# Substitutions in a minibinder against a Brevibacterium SRPBCC domain protein

The target is an SRPBCC domain-containing protein from Brevibacterium.

Target sequence: MPLNSLQATNSLLRLEWTVAVPPTRTWGLLTEETYLKQWLGKLEQGTVSPEGSFDVDHGDGYKCSSSVLGFATGRTLRYTWKFPDEPTTEVSWELSPVSEGTKLKLDHSGLSDLIDSYRDGWPVHLTYLEAAALGTPLPSTMFWNLHSTFARLSPEK

Starting minibinder sequence: MKFSKKSEKKIKALKRRIKKGSFTYNDLKDLLKELFKNYPGPISEELIDFVAEIFFEYVKFRFKKKQ

This is the structural model for those sequences.
Amino acid sequence: MPLNSLQATNSLLRLEWTVAVPPTRTWGLLTEETYLKQWLGKLEQGTVSPEGSFDVDHGDGYKCSSSVLGFATGRTLRYTWKFPDEPTTEVSWELSPVSEGTKLKLDHSGLSDLIDSYRDGWPVHLTYLEAAALGTPLPSTMFWNLHSTFARLSPEK
Amino acid sequence: MKFSKKSEKKIKALKRRIKKGSFTYNDLKDLLKELFKNYPGPISEELIDFVAEIFFEYVKFRFKKKQ
Repeated sequence: MPLNSLQATNSLLRLEWTVAVPPTRTWGLLTEETYLKQWLGKLEQGTVSPEGSFDVDHGDGYKCSSSVLGFATGRTLRYTWKFPDEPTTEVSWELSPVSEGTKLKLDHSGLSDLIDSYRDGWPVHLTYLEAAALGTPLPSTMFWNLHSTFARLSPEK
Repeated sequence: MKFSKKSEKKIKALKRRIKKGSFTYNDLKDLLKELFKNYPGPISEELIDFVAEIFFEYVKFRFKKKQ
């Protein structure tokens, strides 16, 4: 089971995932345009690079803008996360080698009222990431249907 | 994005089963097959199983204890 843990407390979402490829391959999934379009969205501007900035289109022009705050190749990646109608938040990735591939840790902080939405959304993104890692990417046009399915099947508050 | 009438029916039925603790892996797999019907290319059974396994564990995590 790739999803190892998921904690959503206050304004912090923390997720751990075992990716079935080594850290060098997992780093490519997080940073390279050809892979990002398979699990996160289309890189429209910039690059995921040290002290860089980039925009990712999540569909129909709904773009997330990010500034890179930390970059240690193959180990850690931190950036801001800003959609037009959301406050600026921060995403932090940490990679470590394990016998099955890569332990990928995600921290998404500053979420406030957004935490429920991202709690459902990140597992779908990482399902897409794992499929891309295995060389059999899921259809990008189905992402929002799968996200909506997760949300519909989740407990109500 | 709107679900088809058939998908909507399956989502509602599955949500009831999840709340009652009676949902099955095959119920989720049937829903996923219906959702992927309109994708123009082939989707392998193995890829459907991959998504179903993750969804199944995620739903169990959200409604019971964390894994």

All structures and binding outcomes described here are computed predictions, with no experimental measurements behind them.

## 1. G41E

With the binder substitution G41E, predicted binding is essentially unchanged. Neither glycine nor glutamate makes a steady target contact from this position, in the loop between helices 2 and 3. Elsewhere, binder K15 loses its links to target R152 and E156, while binder Y39 reaches target M142. The starting design remains the current lead.

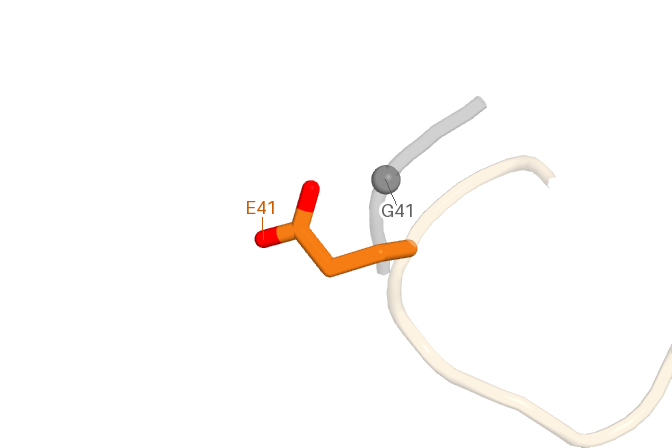
G41E, with the old side chain gray and the new one orange; target residues, blue in the close-ups, are too distant to be drawn here. Here and below, any dashes link polar atoms that lie close in one sampled model; only those that persist from model to model count as bonds in the text.

## 2. E57A

E57A, in helix 3, leaves predicted binding about the same. Both glutamate and alanine rest against target M1, which suggests that this contact needs neither a charge nor a long side chain. The substitution is not retained.

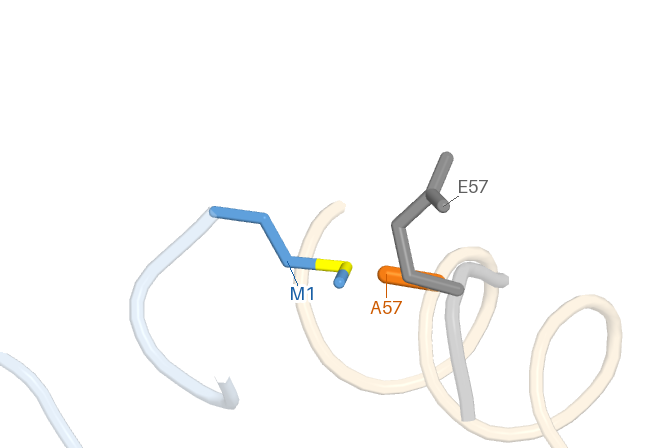
E57A beside target M1.

## 3. Y39R

The Y39R variant is predicted to bind about as well as the current lead, which stays in place. Tyrosine lies against target P139, whereas arginine meets target M142, and binder I43 also leaves the proline. The loop appears able to exchange one nonpolar contact for another at little cost.

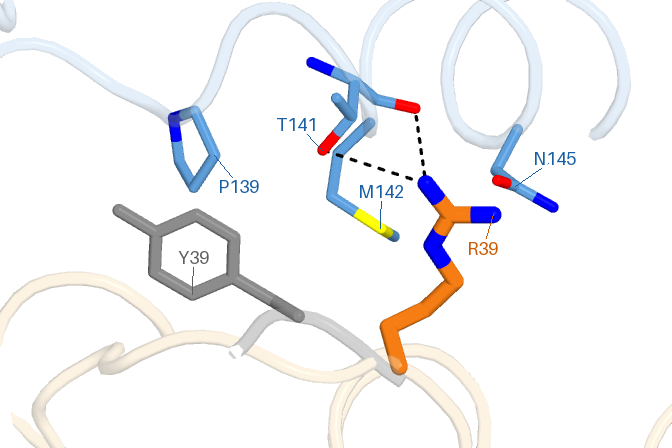
Y39R with target P139, T141, M142 and N145.

## 4. L31T, F36Y, F55R and F61Y

Together, L31T, F36Y, F55R and F61Y are predicted to diminish binding severely, and the variant is discarded. No reliable bound arrangement emerges, so only the original contacts can be described. Binder L31 grazes target T149, F36 covers target P139, M142 and L146, F55 sits against target L146, T149 and F150, and F61 touches target L6.

Each replacement is more polar than the residue it displaces. A charged arginine facing the target's leucine and phenylalanine is a plausible source of trouble, but its effect cannot be separated from the others.

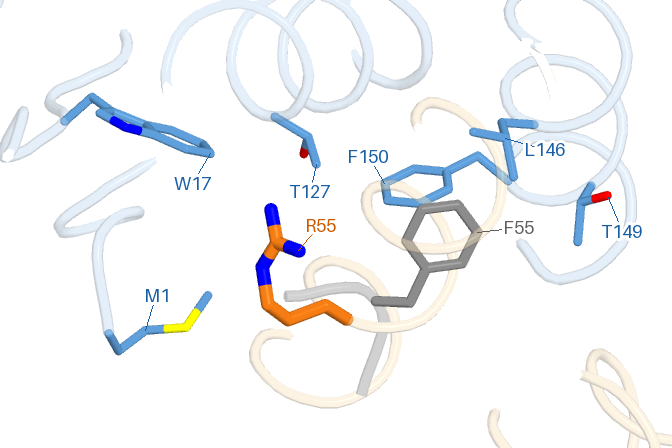
F55R, with the variant superimposed on the current lead's pose, among target M1, W17, T127, L146, T149 and F150.

## 5. F3L

Predicted binding is effectively unchanged by F3L, near the binder's N terminus. Phenylalanine spans target N145 and S148, while the smaller leucine keeps only N145, and binder I11 gains a contact with target T149. An aromatic ring seems dispensable against these polar residues. The current lead keeps F3.

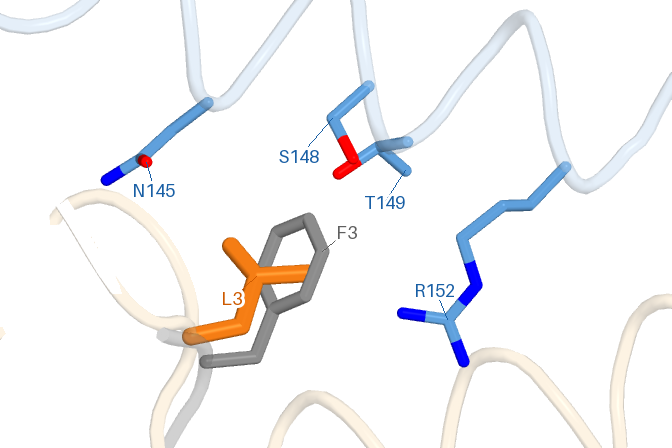
F3L with target N145, S148, T149 and R152.

## 6. E53Q

E53Q is expected to have little effect on affinity and is not adopted. This helix 3 position only brushes target M1, whether it holds glutamate or glutamine. With so little contact, removal of the negative charge probably goes unnoticed by the target.

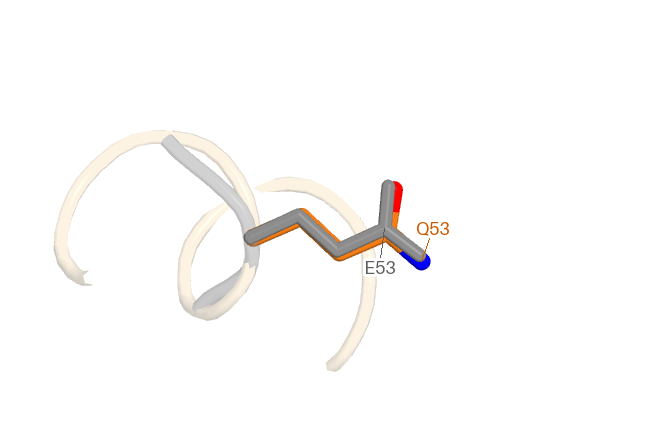
E53Q, with no target residue near enough to be drawn.

## 7. Y39H

For Y39H, predicted binding is again about level with the current lead. Histidine preserves the tyrosine's contact with target P139 and adds target M142. A smaller, more polar ring can evidently fit beside these residues, but it offers no clear advantage and is not kept.

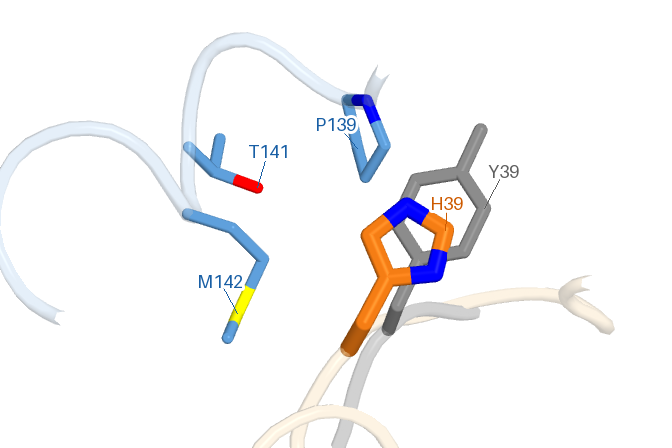
Y39H with target P139, T141 and M142.

## 8. Y39F

Y39F removes the tyrosine hydroxyl and leaves predicted binding essentially unchanged. The ring moves from target P139 to T141, M142 and N145, while binder M1 loses its own contact with that asparagine. Since arginine, histidine and phenylalanine all give similar results, position 39 appears permissive. Tyrosine is retained.

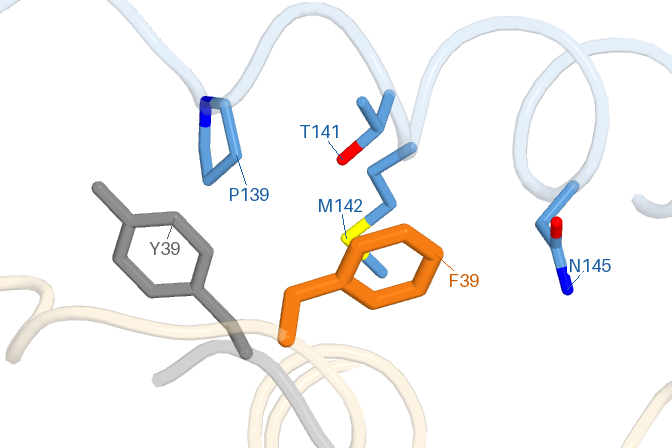
Y39F with target P139, T141, M142 and N145.

## 9. M1H

The binder substitution M1H makes no appreciable difference to predicted binding. Methionine lies against target N145, which histidine scarcely reaches. Chain ends are often mobile, and this contact probably contributes little. The starting design is still the current lead.

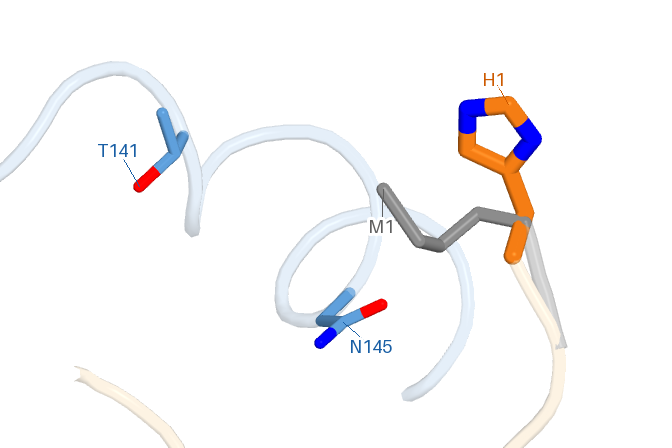
Binder M1H near target T141 and N145.

## 10. L47Q

L47Q, early in helix 3, is predicted to boost binding. Leucine offers only a nonpolar contact with target L138. Glutamine preserves that contact and adds a hydrogen bond to the backbone of target P137, while binder F50 also comes to rest against L138.

Loops often leave backbone carbonyls available for hydrogen bonding. Glutamine may suit this one because its amide can reach the backbone while its methylene groups stay beside the target leucine. This variant becomes the current lead.

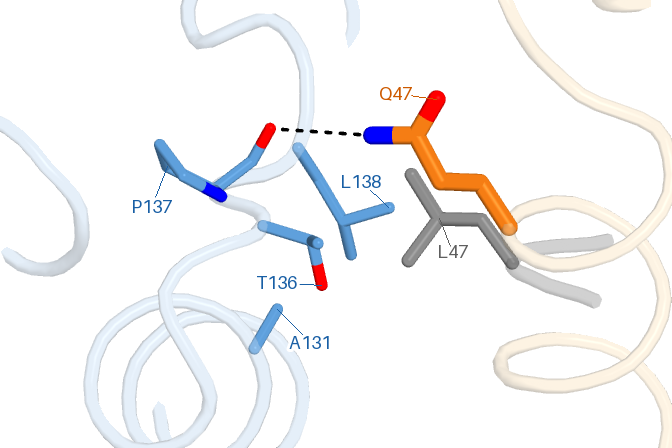
L47Q with target A131, T136, P137 and L138.

## 11. G41E

Introduced into the design carrying Q47, G41E is expected to reduce affinity. Glycine has no steady partner, but glutamate now touches target P139. Binder F36 loses its contact with that proline and binder F3 leaves target N145, although binder Y39 gains a hydrogen bond to target T141.

The same substitution is neutral in variant 1, so its effect seems to depend on the surrounding sequence, and the contacts do not clearly explain why. G41 is kept.

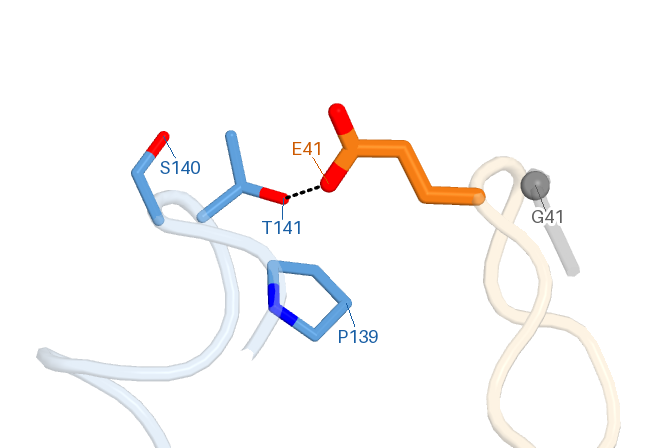
G41E with target P139, S140 and T141.

## 12. L14M, F55Y, E57R and R62G

The variant combining L14M, F55Y, E57R and R62G is predicted to bind worse than the current lead. In helix 1, methionine maintains the leucine's contact with target L153. Binder Y55 gives up target V124 and L146, reaches L153 and hydrogen-bonds to the backbone of F150. Binder R57 adds hydrogen bonds to the backbone of target L3 and N4.

Glycine at 62, however, forfeits the arginine's salt bridge with target D120, its hydrogen bond to S154 and its contacts with R119 and P155. Glycine also tends to destabilize helices. These costs may outweigh the new hydrogen bonds, although no substitution is isolated here. None is carried forward.

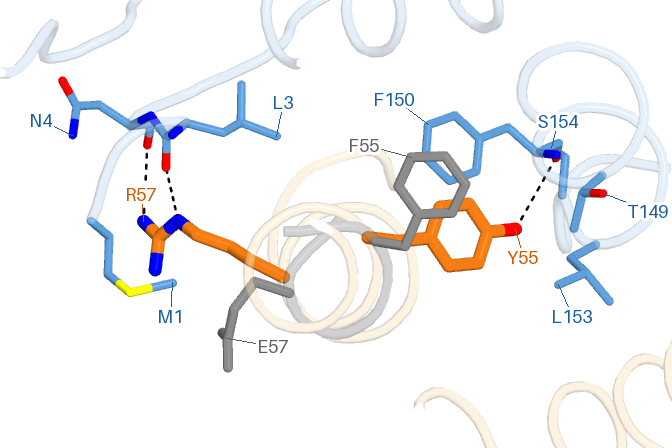
F55Y and E57R with target M1, L3, N4, T149, F150, L153 and S154.

## 13. K15E, L28R, F50K and F55L

With K15E, L28R, F50K and F55L, predicted binding is reduced, and the current lead stands. Binder E15 forms a salt bridge with target R152, but binder E8 loses its own, so the pairing merely changes hands. Binder R28 lacks the leucine's marginal contact with target L153, and binder L55 settles against target F150 and L153.

At position 50, phenylalanine covers target T127, E130, A131 and L138, whereas lysine keeps only E130, with no salt bridge. Loss of this nonpolar coverage could contribute, but the combined result cannot assign responsibility.

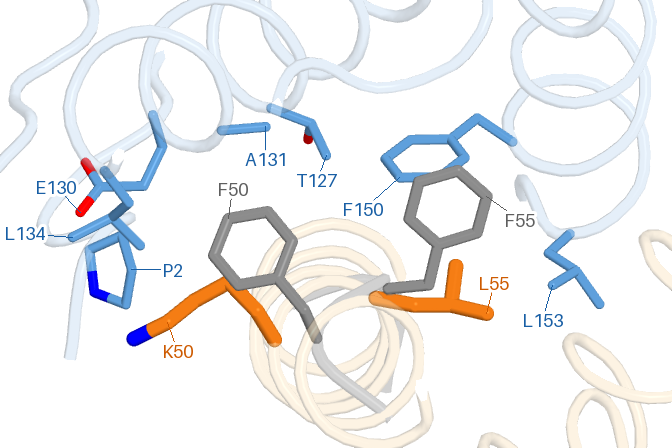
F50K and F55L with target P2, T127, E130, A131, L134, F150 and L153.

## 14. L14D

L14D is predicted to diminish binding and is not retained. The binder's leucine rests against target L153, which the shorter aspartate hardly contacts. A carboxylate is a poor partner for a leucine side chain and is costly to shield from water, which probably explains the result. A new hydrogen bond from binder K15 to the backbone of target S154 does not make up the difference.

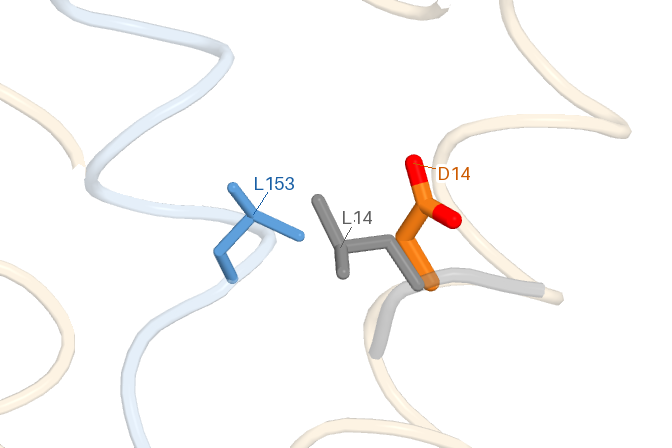
L14D beside target L153.

## 15. F55L

On its own, F55L is expected to enhance affinity. Phenylalanine contacts target V124, L146 and F150, while leucine keeps F150 and exchanges the others for L153. Further along helix 3, binder F61 regains target L6.

The smaller, branched side chain may fit this hydrophobic surface more comfortably than a rigid ring. The result also suggests that the decline in variant 13 comes from the accompanying substitutions or their combination. F55L joins L47Q in the current lead.

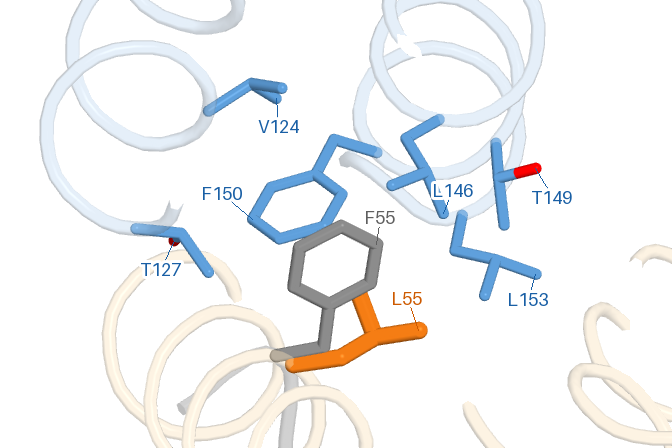
F55L with target V124, T127, L146, T149, F150 and L153.

## 16. R62F

Predicted binding is reduced by R62F, near the end of helix 3. Phenylalanine remains beside target R119, S154 and P155, but cannot reproduce the arginine's salt bridge with target D120 or its hydrogen bond to S154. Binder F61 also loses target L6. Relief of the like-charge pairing with target R119 apparently fails to offset these losses, and R62 stays.

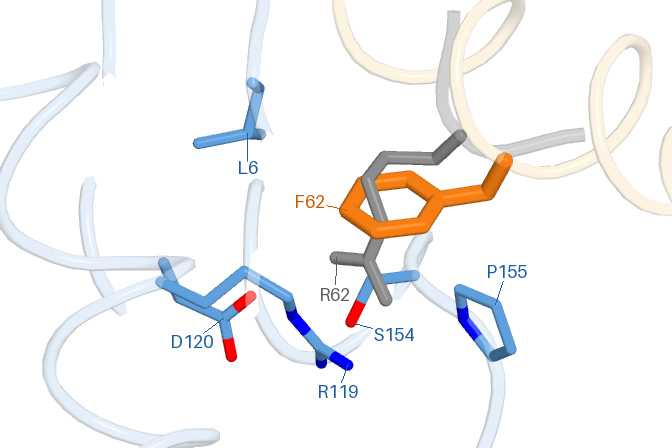
R62F with target L6, R119, D120, S154 and P155.

## 17. R62W

R62W leaves predicted binding about unchanged. Tryptophan, like phenylalanine, gives up the salt bridge and hydrogen bond while touching target R119, S154 and P155, but it also extends to target L6. Its broader surface may compensate for the missing polar interactions, so the salt bridge is apparently not indispensable. With no clear gain, the current lead retains arginine.

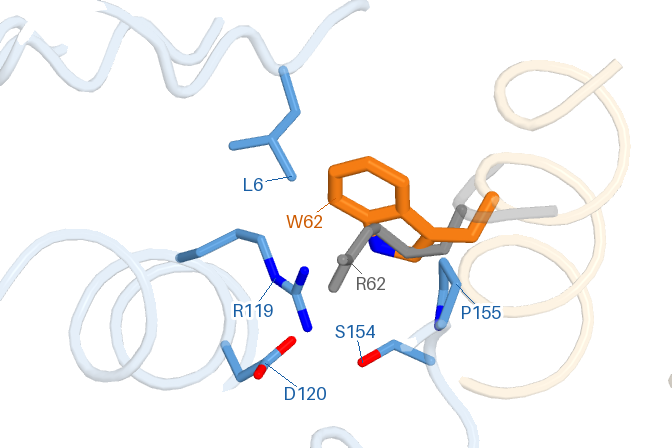
R62W with target L6, R119, D120, S154 and P155.

## 18. G41E, F50L, V51I and F61I

When G41E, F50L, V51I and F61I are made together, predicted binding is improved. Binder L50 keeps target E130 and A131 and trades T127 for the hydrophobic L134. Binder I51 retains the valine's contact with target L138 and reaches L146 as well. Binder I61 holds target L3 but releases S5 and L6, and binder E41 touches target P139. Elsewhere, binder K15 gains hydrogen bonds to the backbone of target R152 and S154, and binder Y39 to that of target T141.

A better fit of aliphatic side chains along helix 3 is a reasonable interpretation, but no substitution can be credited individually. G41E in particular is neutral or unfavorable when tested alone in earlier designs. All four enter the current lead.

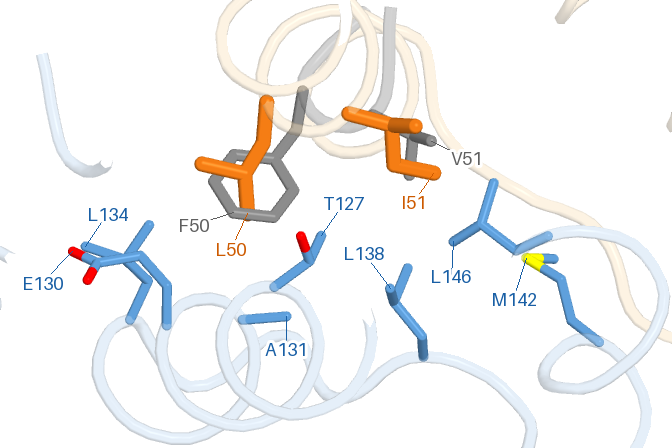
F50L and V51I with target T127, E130, A131, L134, L138, M142 and L146.

## 19. L14F, Y39Q, E41I and E57A

The combination of L14F, Y39Q, E41I and E57A is predicted to bind about as well as the current lead and is not adopted. Binder F14 maintains the contact with target L153, I41 that with target P139, and A57 that with target M1, though not L3. Binder Q39 keeps only target M142, losing the tyrosine's hydrogen bonds to T141 and M142. These losses appear affordable, in keeping with the earlier tolerance at positions 39 and 57, although opposing effects could cancel.

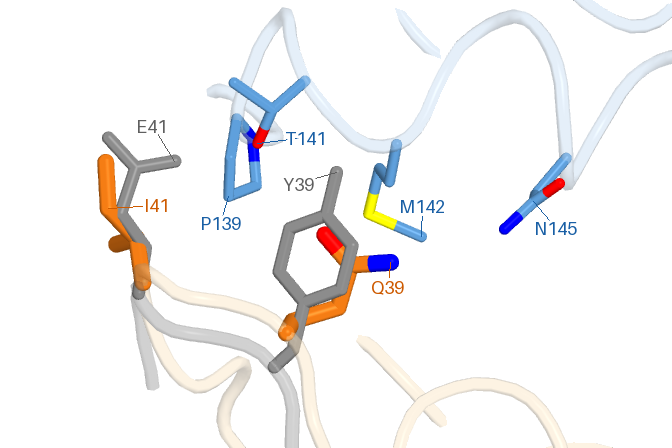
Y39Q and E41I with target P139, T141, M142 and N145.

## The final design and what the target favors

The best design overall is variant 18, which carries G41E, L47Q, F50L, V51I, F55L and F61I. It is predicted to bind far better than the starting design, and its interface is modelled with confidence.

Final sequence: MKFSKKSEKKIKALKRRIKKGSFTYNDLKDLLKELFKNYPEPISEEQIDLIAEILFEYVKIRFKKKQ

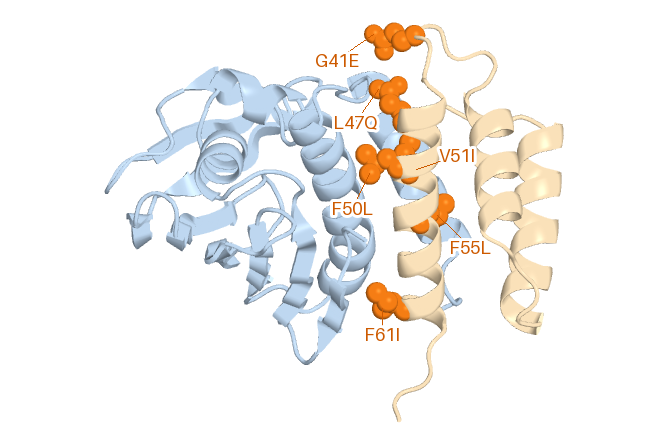
The final complex, with the target pale blue, the binder pale orange and the side chains that differ from the start shown as orange spheres.

The predictions favor a largely hydrophobic face on binder helix 3. Leucine at 55, against target F150 and L153, is supported by a single substitution. L50 and I51, which between them cover target L134, L138 and L146, are supported only as part of a group. Binder I54 and Y58 also make broad contacts, but are never varied. From the other helices, binder F36 meets target M142 and L146, and position 14 favors a nonpolar side chain against target L153.

Polar groups are favored where they have a defined partner. Glutamine at 47 hydrogen-bonds to the target backbone at T136 and P137 while touching L138. Position 62 suits arginine, which pairs with target D120 and S154, or a ring as large as tryptophan. Binder positions 1, 3, 39, 53 and 57 tolerate the replacements tested, while the effect of position 41 depends on context.

The predictions argue against aspartate at 14 and phenylalanine at 62. Less directly, since the evidence comes from combined substitutions, they also discourage glycine at 62 and charged side chains at 50 and 55, where the target presents a mostly nonpolar surface.